Client: The target is a RimJ/RimL family protein N-acetyltransferase from Microbacteriaceae.

Target sequence: MAVPFRGRGLLTEAAHAVVEFGFDSAPAGLGLVRIEWHAYAGNVASARVARRVGFHFEGTLRLGAAGRNGREDDWVAGMLVGDREKSPAWSILP

Starting nanobody, numbered sequentially along the chain: QVQLQESGGGLVAAGGSLRLSCAASGNGAIPIISGWYRQAPGKERELVASITVGGSTNYADSVKGRFTISRDNAKNTVYLAMASLKPEDTAVYYCAADVVDDSGRLTLRLDDFDYWGQGTQVTVSS

Folding the sequences together gives this model.
Amino acid sequence: MAVPFRGRGLLTEAAHAVVEFGFDSAPAGLGLVRIEWHAYAGNVASARVARRVGFHFEGTLRLGAAGRNGREDDWVAGMLVGDREKSPAWSILP
Amino acid sequence: QVQLQESGGGLVAAGGSLRLSCAASGNGAIPIISGWYRQAPGKERELVASITVGGSTNYADSVKGRFTISRDNAKNTVYLAMASLKPEDTAVYYCAADVVDDSGRLTLRLDDFDYWGQGTQVTVSS
């Protein structure tokens, strides 16, 4: 990777492995067709990992999550089995 | 619902070893990414090792070759074996996890975890 060390996430590598496990056929994996990412709105660090993994941003659910201090906006992205495209630009990220 | 409990911390001389445990309990949740984080005084929390339900592991460069993360699925427990400890490894160690939810969907939160342990202190003396 040509970027500085801080641009390489341990979570990015773990997420790739879990996504592969989720999509792989049984019994090696779960045979899923869709995997989701969610985060409380504002968690840009999590969003950057999800984009790097290949999730496609799908939107913000208004007060869609139960947070520690009440309901919070929920960021949602998805990945489908067979996705070949680079992630589109994410409106919540530069 | 899901609770994570760390254990195994303590005081150890430089060059020594410790083994941390993170036991998961709770209704219907299965950890699919588990991580060990550490936070030294005055510093930000950093991820040092991760392991997935499938057994894939990743390590921070600062601990590669010295720390080993592993899991026992039957006990829902994740371990961090720490060897060749250095004073700079002194920190509170936390475990955190993403889990499969009770609907059977695979949802990742990635650095936005709701499930954290309370922490266990590791102190490495010179």
């Amino acid at each position: 990777m040509a970027v500085p060390f801080r641009g390489r996430g341990l979570l990015t590598e773990a997420a790739h492995a879990v996504v592969e496990f989720g999509f792989d056929s049984a019994p090696a994996g779960l045979g899923l067709v869709r995997i989701e990412w969610h985060a409380y709105a504002g968690n840009v660090a999590s969003a950057r990992v999800a984009r790097r993994v290949g999730f496609h941003f799908e939107g913000t659910l208004r007060l869609g999550a139960a947070g520690r201090n009440g309901r919070e906006d929920d960021w949602v992205a998805g990945m489908l089995v067979g996705d070949r495209e680079k992630s589109p630009a994410w409106s919540i990220l530069p | 619902q899901v609770q994570l409990q760390e254990s195994g911390g303590g005081l150890v001389a430089a060059g020594g070893s410790l083994r941390l445990s993170c036991a998961a309990s709770g209704n219907g949740a299965i950890p699919i990414i588990s991580g060990w984080y550490r936070q030294a005084p005055g510093k930000e929390r950093e991820l040092v090792a991760s392991i997935t339900v499938g057994g894939s592991t990743n390590y921070a460069d600062s601990v590669k070759g010295r720390f080993t993360i592993s899991r026992d699925n039957a006990k829902n427990t994740v371990y961090l074996a720490m060897a060749s400890l250095k004073p700079e490894d002194t920190a509170v160690y936390y475990c955190a996890a993403d889990v499969v939810d009770d609907s059977g969907r695979l949802t990742l939160r990635l650095d936005d975890f709701d499930y954290w342990g309370q922490g266990t202190q590791v102190t490495v003396s010179s």

Consultant: Every structure and every effect on binding here is a computed prediction, not a measurement.

Client: What does Leu110Arg/Asp114Arg do to the nanobody?

Consultant: In CDR3, Leu110 packs against the target's Ala15, Trp37, Val49 and Ala50, and its backbone hydrogen-bonds to target Ser46. Asp114 hydrogen-bonds to target Tyr40. The variant scores far below the starting design, our baseline, and has no reliable pose. Burying a charge in Leu110's nonpolar pocket is probably costly, though the charge reversal at 114 may contribute.

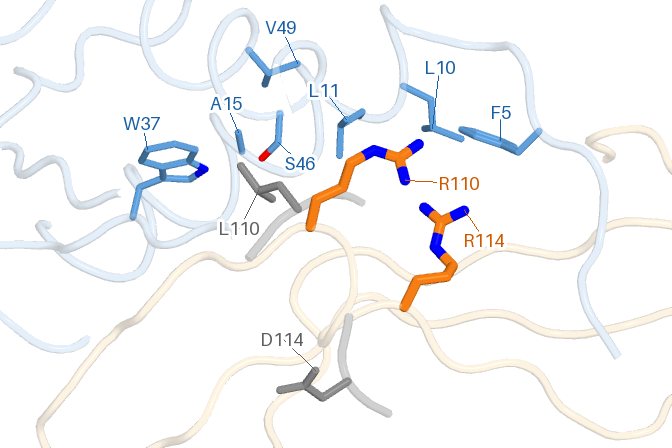
Leu110Arg/Asp114Arg near target Leu11, Ala15, Trp37 and Val49, with old side chains gray, new ones orange and target residues blue. These views use one predicted model apiece and draw its polar contacts as dashes; only those that persist from model to model count as bonds in the text.

Client: How about Ile33Tyr/Leu110Ile/Asp111Leu?

Consultant: Ile33, in CDR1, rests on target Ala14 and Val18. Leu110 fills its pocket, while Asp111 touches target Leu11 and Ser46 and has a backbone hydrogen bond to target Asn43. This scores about level with the baseline, which stays. Tyr33 keeps the same partners, Ile110 retains most of the pocket, and Leu111 reaches target Ala45, but a few contacts and hydrogen bonds go. Gains and losses may cancel.

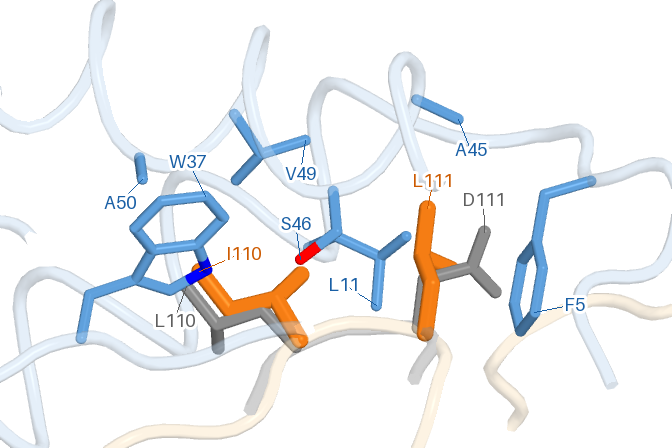
Leu110Ile/Asp111Leu beside target Leu11, Trp37, Ala45, Ser46 and Val49.

Client: And Leu108Ser/Leu110Arg/Asp111Asn?

Consultant: Leu108 packs on target Val18 and Phe55, and its backbone pairs with the target strand at Glu36 and His38. Leu110 occupies the nearby pocket, with Asp111 against target Ser46. The result falls far below the baseline, with no trustworthy placement. Losing both leucines plausibly strips the loop of its hydrophobic anchors.

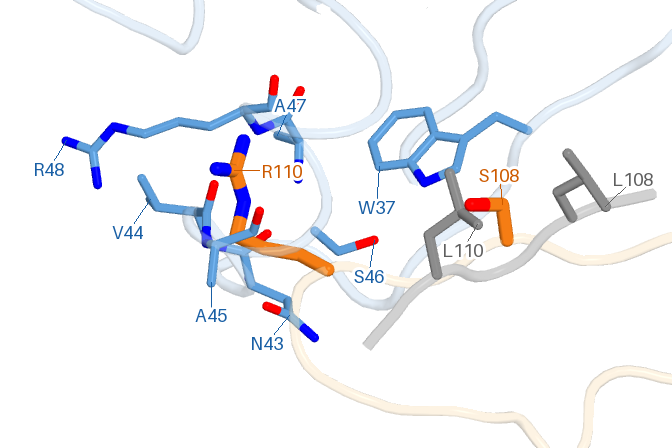
Leu108Ser/Leu110Arg laid onto the earlier design's pose, near target Trp37, Asn43 and Ser46.

Client: What happens with Tyr59Pro/Phe113Tyr/Asp114Gly?

Consultant: Tyr59, in CDR2, only grazes target Leu10. Phe113 lies on target Leu11, and Asp114 bonds to target Tyr40. It scores below the baseline, and the pose is uncertain. Proline could distort the binder's strand and glycine gives up a side-chain hydrogen bond, but the causes cannot be separated.

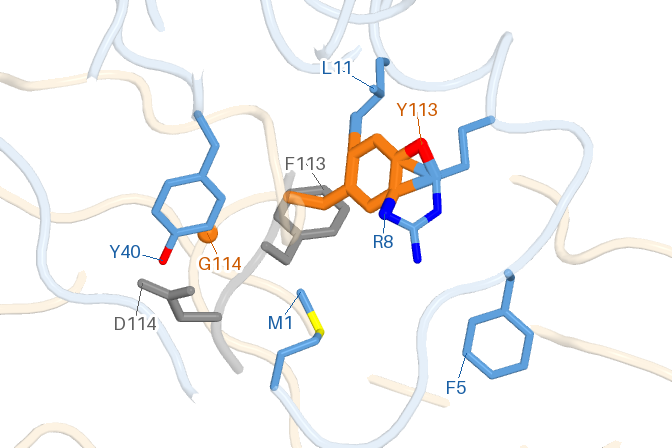
Phe113Tyr/Asp114Gly with target Phe5, Leu11 and Tyr40.

Client: What about Phe113Ile alone?

Consultant: It replaces the ring lying on target Leu11. The design scores below the baseline and lacks a dependable pose. A shorter, branched side chain probably covers that leucine less well.

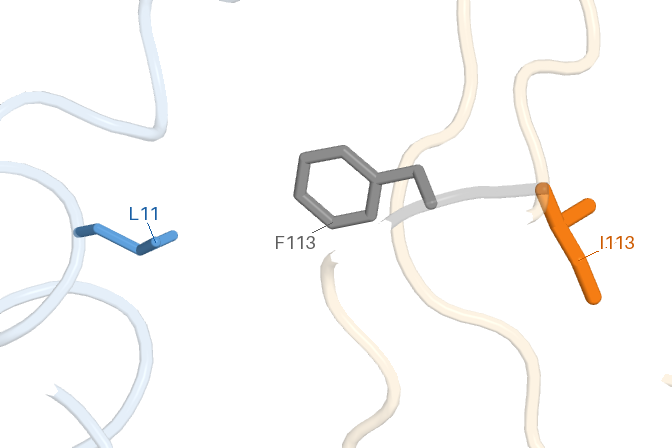
Phe113Ile next to target Leu11.

Client: How does Arg109Gly fare?

Consultant: Arg109 hydrogen-bonds through its backbone to target Ser46. The substitution scores below the baseline. The pose shifts, Gly109 only skims the target, Leu110 leaves target Ala15, and framework Leu47 leaves target Leu10 and Leu11. Without the long side chain, the loop may be too flexible to seat its neighbours.

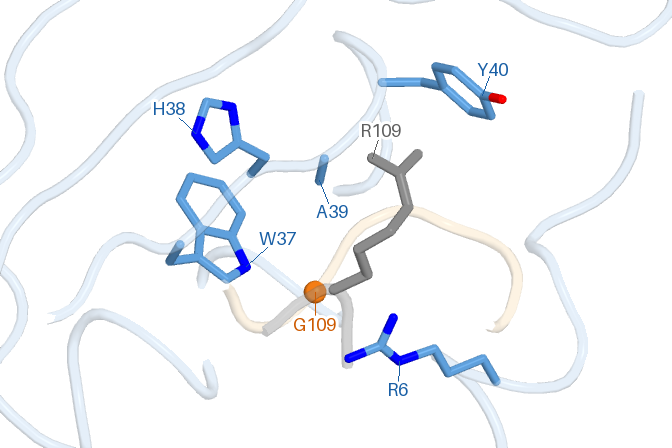
Arg109Gly near target Trp37, His38, Ala39 and Tyr40.

Client: What comes of Ile33Val/Leu108Ile/Asp112Ser?

Consultant: Ile33 and Leu108 both touch target Val18. Asp112 sits against target Ala39 and hydrogen-bonds to target Asn43 and the backbone of target Tyr40. This round scores below the baseline, without a convincing pose. The substitutions look mild, but altered packing and a lost carboxylate may add up.

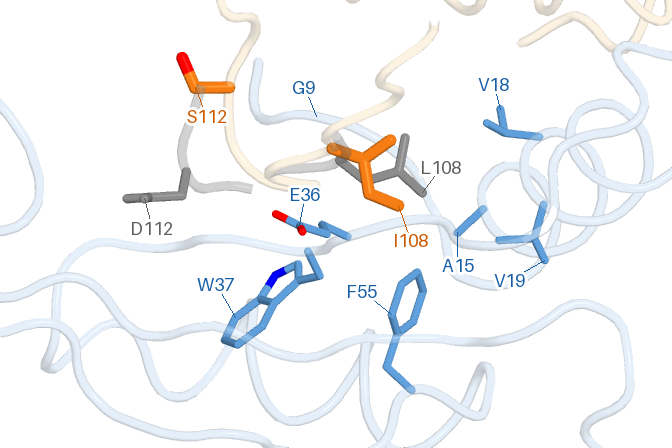
Leu108Ile/Asp112Ser with target Ala15, Val18, Trp37 and Phe55.

Client: And Val53Ile/Gly54Val/Tyr59Glu?

Consultant: All are in CDR2. Val53 packs on target Phe21, Gly54 has no stable contact, and Tyr59 brushes target Leu10. The variant scores far above the baseline and replaces it. Ile53 and Val54 now both press on target Phe21, while Glu59 remains peripheral. Arg109 gains a salt bridge to target Asp74, although Leu110 loses its contacts with target Ser46 and Ala50. More nonpolar cover for the aromatic ring is a likely reason, but no substitution is isolated.

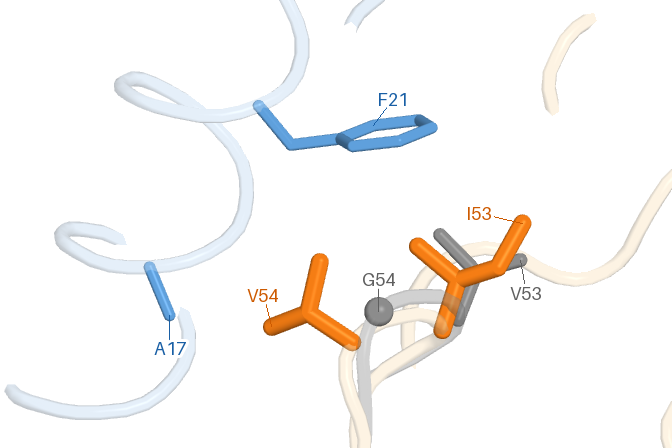
Val53Ile/Gly54Val beside target Ala17 and Phe21.

Client: From there, what does Asn58Lys/Asp111Ser/Phe113Ile do?

Consultant: Asn58 touches target Leu10, Asp111 target Ser46, and Phe113 target Leu11. The combination scores far below the new baseline. In a shifted pose, Lys58 keeps its contact, but Ser111 hardly reaches the target and Ile113 has no steady partner. Leu47 also leaves target Leu11. Uncovering that leucine may matter, consistent with Phe113Ile alone.

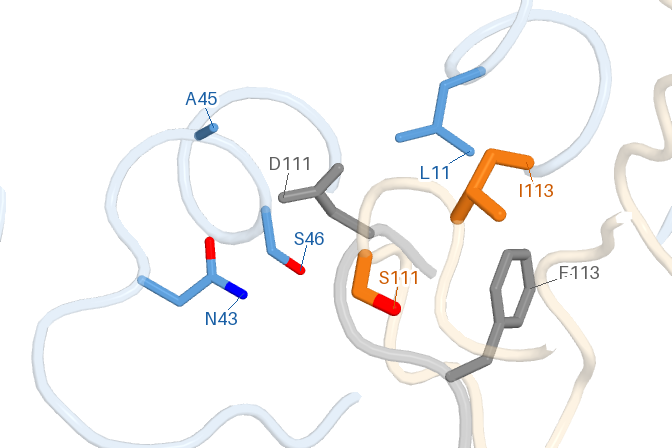
Asp111Ser/Phe113Ile near target Leu11, Asn43 and Ser46.

Client: What about Leu108Tyr?

Consultant: Leu108 sits against target Val18 and Phe55 while its backbone pairs with the target strand. Tyrosine scores far below the baseline, and no credible pose emerges. Its rigid ring and hydroxyl probably fit poorly in this space between helix and strand.

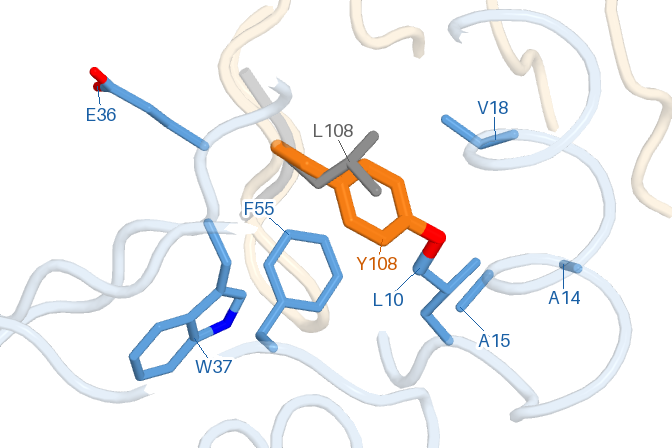
Leu108Tyr among target Ala15, Val18, Trp37 and Phe55.

Client: How does Asn58Asp/Thr107Ile turn out?

Consultant: Asn58 rests on target Leu10, and Thr107 on target His38. The pair scores above the baseline and is carried forward. As the pose shifts, Asp58 packs on target Phe5 and hydrogen-bonds to the backbone of target Arg6. Ile107 spans target Glu36 and His38, and the binder's Arg105 forms a salt bridge with that glutamate. These gains seem to outweigh lost packing by binder residues Ile32, Ile33 and Leu47, though either substitution could be responsible.

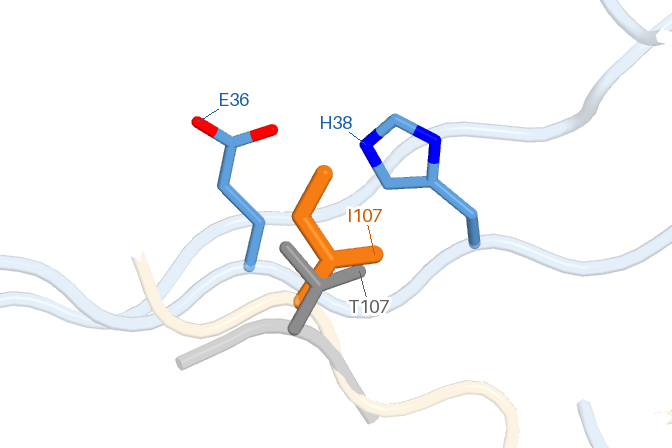
Thr107Ile against target Glu36 and His38.

Client: And Val54Ala/Leu108Met/Asp112Pro?

Consultant: In this baseline, Val54 touches target Ala17 and Phe21, Leu108 target Val18 and Ile35, and Asp112 target Tyr40. The variant scores below it. The pose moves, and Met108 keeps the strand pairing while packing on target Ala15, Val18 and Phe55. However, Ala54 retains only target Phe21, Pro112 just brushes target Asn43, and Ile107 leaves target Glu36. The cost may therefore lie outside the methionine.

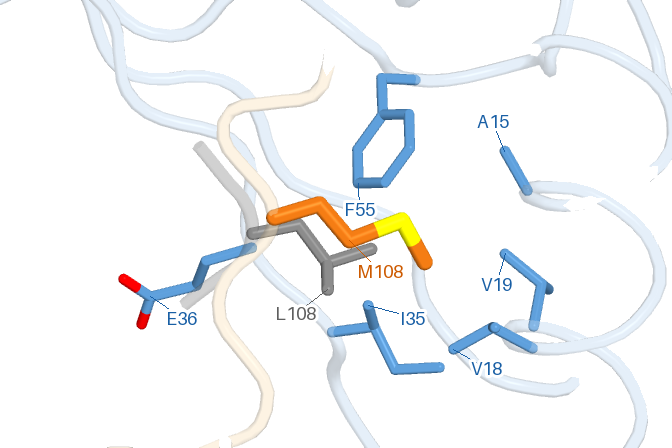
Leu108Met with target Ala15, Val18, Ile35 and Phe55.

Client: What does Asp58Ile/Leu106Lys/Leu108Lys give?

Consultant: Asp58 bonds to the backbone of target Arg6. Leu106 packs on target Leu32 and Ile35, Leu108 on target Val18 and Ile35, and both pair with the target strand. This lands far below the baseline, with no reliable placement. The lysines would put charge onto a hydrophobic surface, and isoleucine cannot make aspartate's side-chain hydrogen bond.

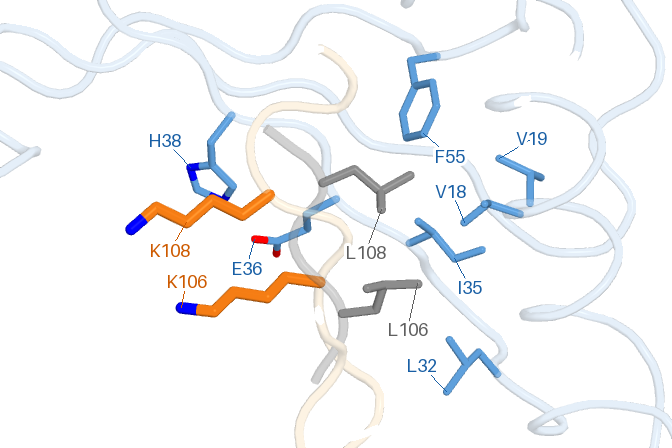
Leu106Lys/Leu108Lys near target Val18, Leu32, Ile35 and Phe55.

Client: How about Ile107Tyr/Asp111Trp?

Consultant: Ile107 lies across target Glu36 and His38, and Asp111 hydrogen-bonds to target Asn43. The design scores far below the baseline, and its pose is unresolved. Either large ring could crowd the interface. Leucine at 111 was tolerated in an earlier combination, so bulk seems a likelier problem than lost charge.

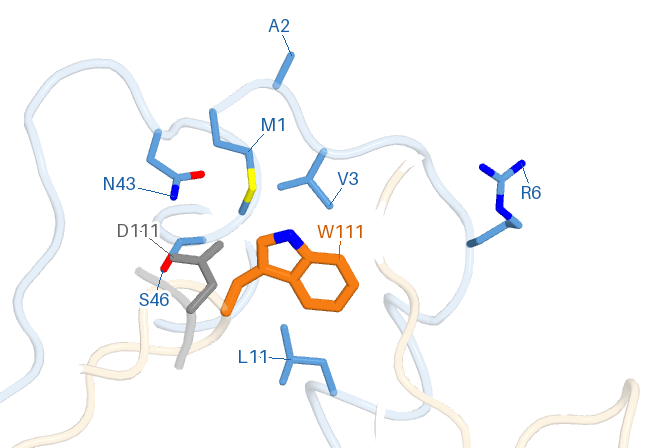
Asp111Trp near target Val3, Leu11, Asn43 and Ser46.

Client: What does Ile53Gln change?

Consultant: Ile53 packs on target Phe21. Glutamine scores below the baseline. It still touches the ring, and the binder's Ile32 regains contact there, so lost contacts don't explain the drop. A polar amide is presumably a poorer partner for phenylalanine than a hydrocarbon.

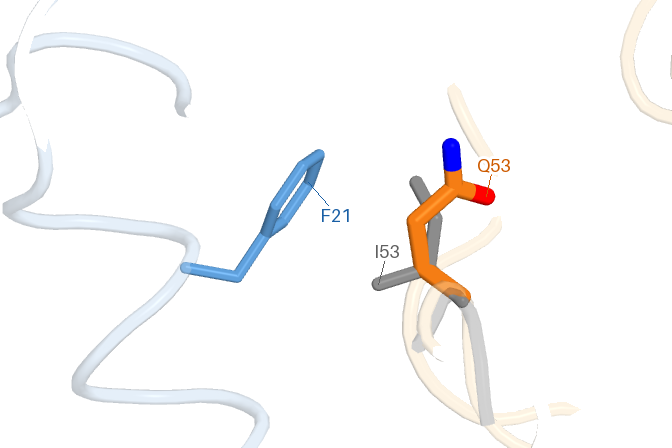
Ile53Gln beside target Phe21.

Client: And Leu106Gly/Arg109Asp?

Consultant: Leu106 covers target Leu32 and Ile35. Arg109 packs on target His38 and Tyr40, with a backbone bond to target Ser46 and a salt bridge to target Asp74. Together the substitutions score far below the baseline. The pose shifts, Gly106 keeps only backbone bonding, Asp109 scarcely meets target His38, and Ile107 loses its packing. Removing a hydrophobic anchor and placing an acid near target Asp74 probably both hurt.

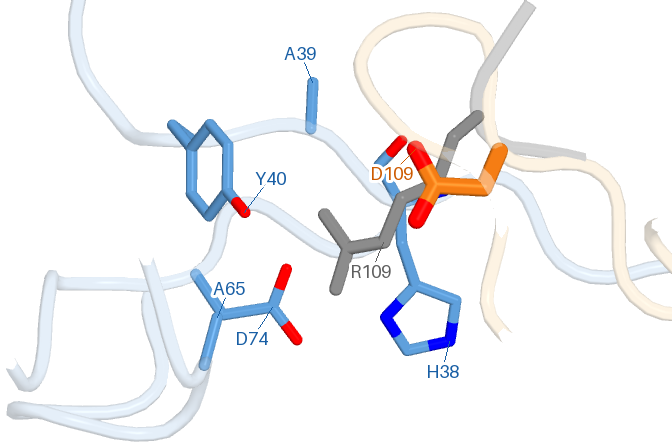
Arg109Asp near target His38, Tyr40 and Asp74.

Client: What happens with Ser56Ile?

Consultant: Ser56, in CDR2, makes only glancing contact with target Ala14. Isoleucine scores above the baseline and takes its place. It packs on target Phe5 and Ala14, while Thr52 gains contact with target Ala14 and Asp58 with target Leu10. It appears to fill a nonpolar gap between the target's N-terminal loop and helix.

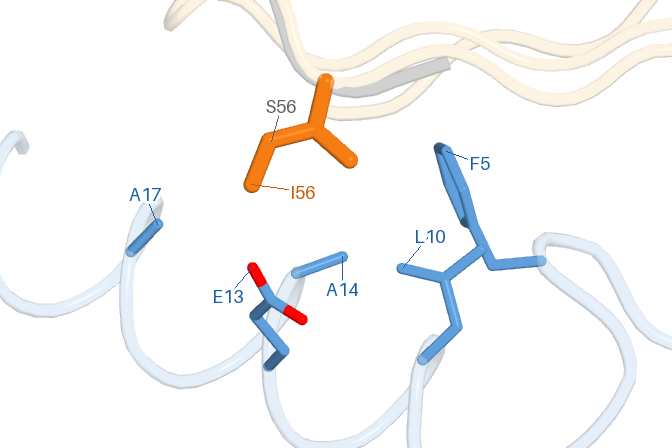
Ser56Ile among target Phe5, Leu10, Ala14 and Ala17.

Client: How does Arg109Ser do?

Consultant: Arg109 packs on target His38 and forms the salt bridge to target Asp74. Serine scores far below the baseline. It hardly touches the histidine and cannot form the bridge, and binder residues Ser50, Thr52 and Asp58 lose contacts too. Arginine's reach and charge likely help hold the whole nanobody in place.

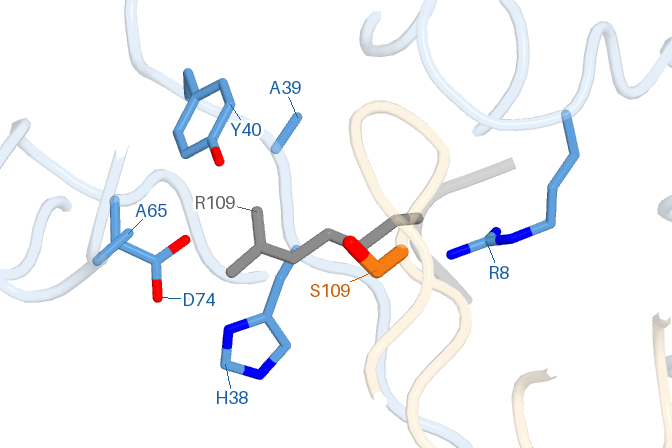
Arg109Ser near target His38, Tyr40 and Asp74.

Client: Which design is best overall?

Consultant: The one carrying Val53Ile/Gly54Val/Ser56Ile/Asn58Asp/Tyr59Glu/Thr107Ile. It scores far above the start, with a confidently predicted interface.

Its sequence is: QVQLQESGGGLVAAGGSLRLSCAASGNGAIPIISGWYRQAPGKERELVASITIVGITDEADSVKGRFTISRDNAKNTVYLAMASLKPEDTAVYYCAADVVDDSGRLILRLDDFDYWGQGTQVTVSS

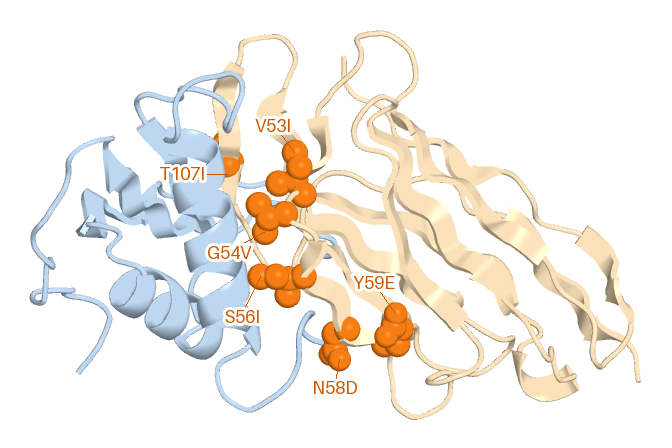
The whole final complex, with the target pale blue, the binder pale orange and side chains that differ from the start as orange spheres.

Client: So what does this target want from a binder?

Consultant: The predictions favor a CDR3 that pairs its backbone with target Glu36 and His38 and anchors itself with aliphatic side chains. Leu106 covers target Leu32 and Ile35, Leu108 meets target Val18 and Ile35, and Leu110 fits among target Leu11, Ala15, Trp37 and Val49. They also favor the long, positive Arg109 facing target Asp74 and a phenylalanine at 113. Ile107 lies across the target strand, while Asp111 and Asp112 bond to target Asn43, though these were changed only in combinations.

In CDR2, they favor branched hydrophobic residues at 53 and 54 against target Phe21, and at 56 against target Phe5 and Ala14. Asp58 supplies a hydrogen bond to the target's N-terminal loop.

They argue against tyrosine at 108, glutamine at 53, isoleucine at 113 and small residues at 109. On the less direct evidence of combined substitutions, they also disfavor charge at 106, 108 or 110 and large rings at 107 or 111.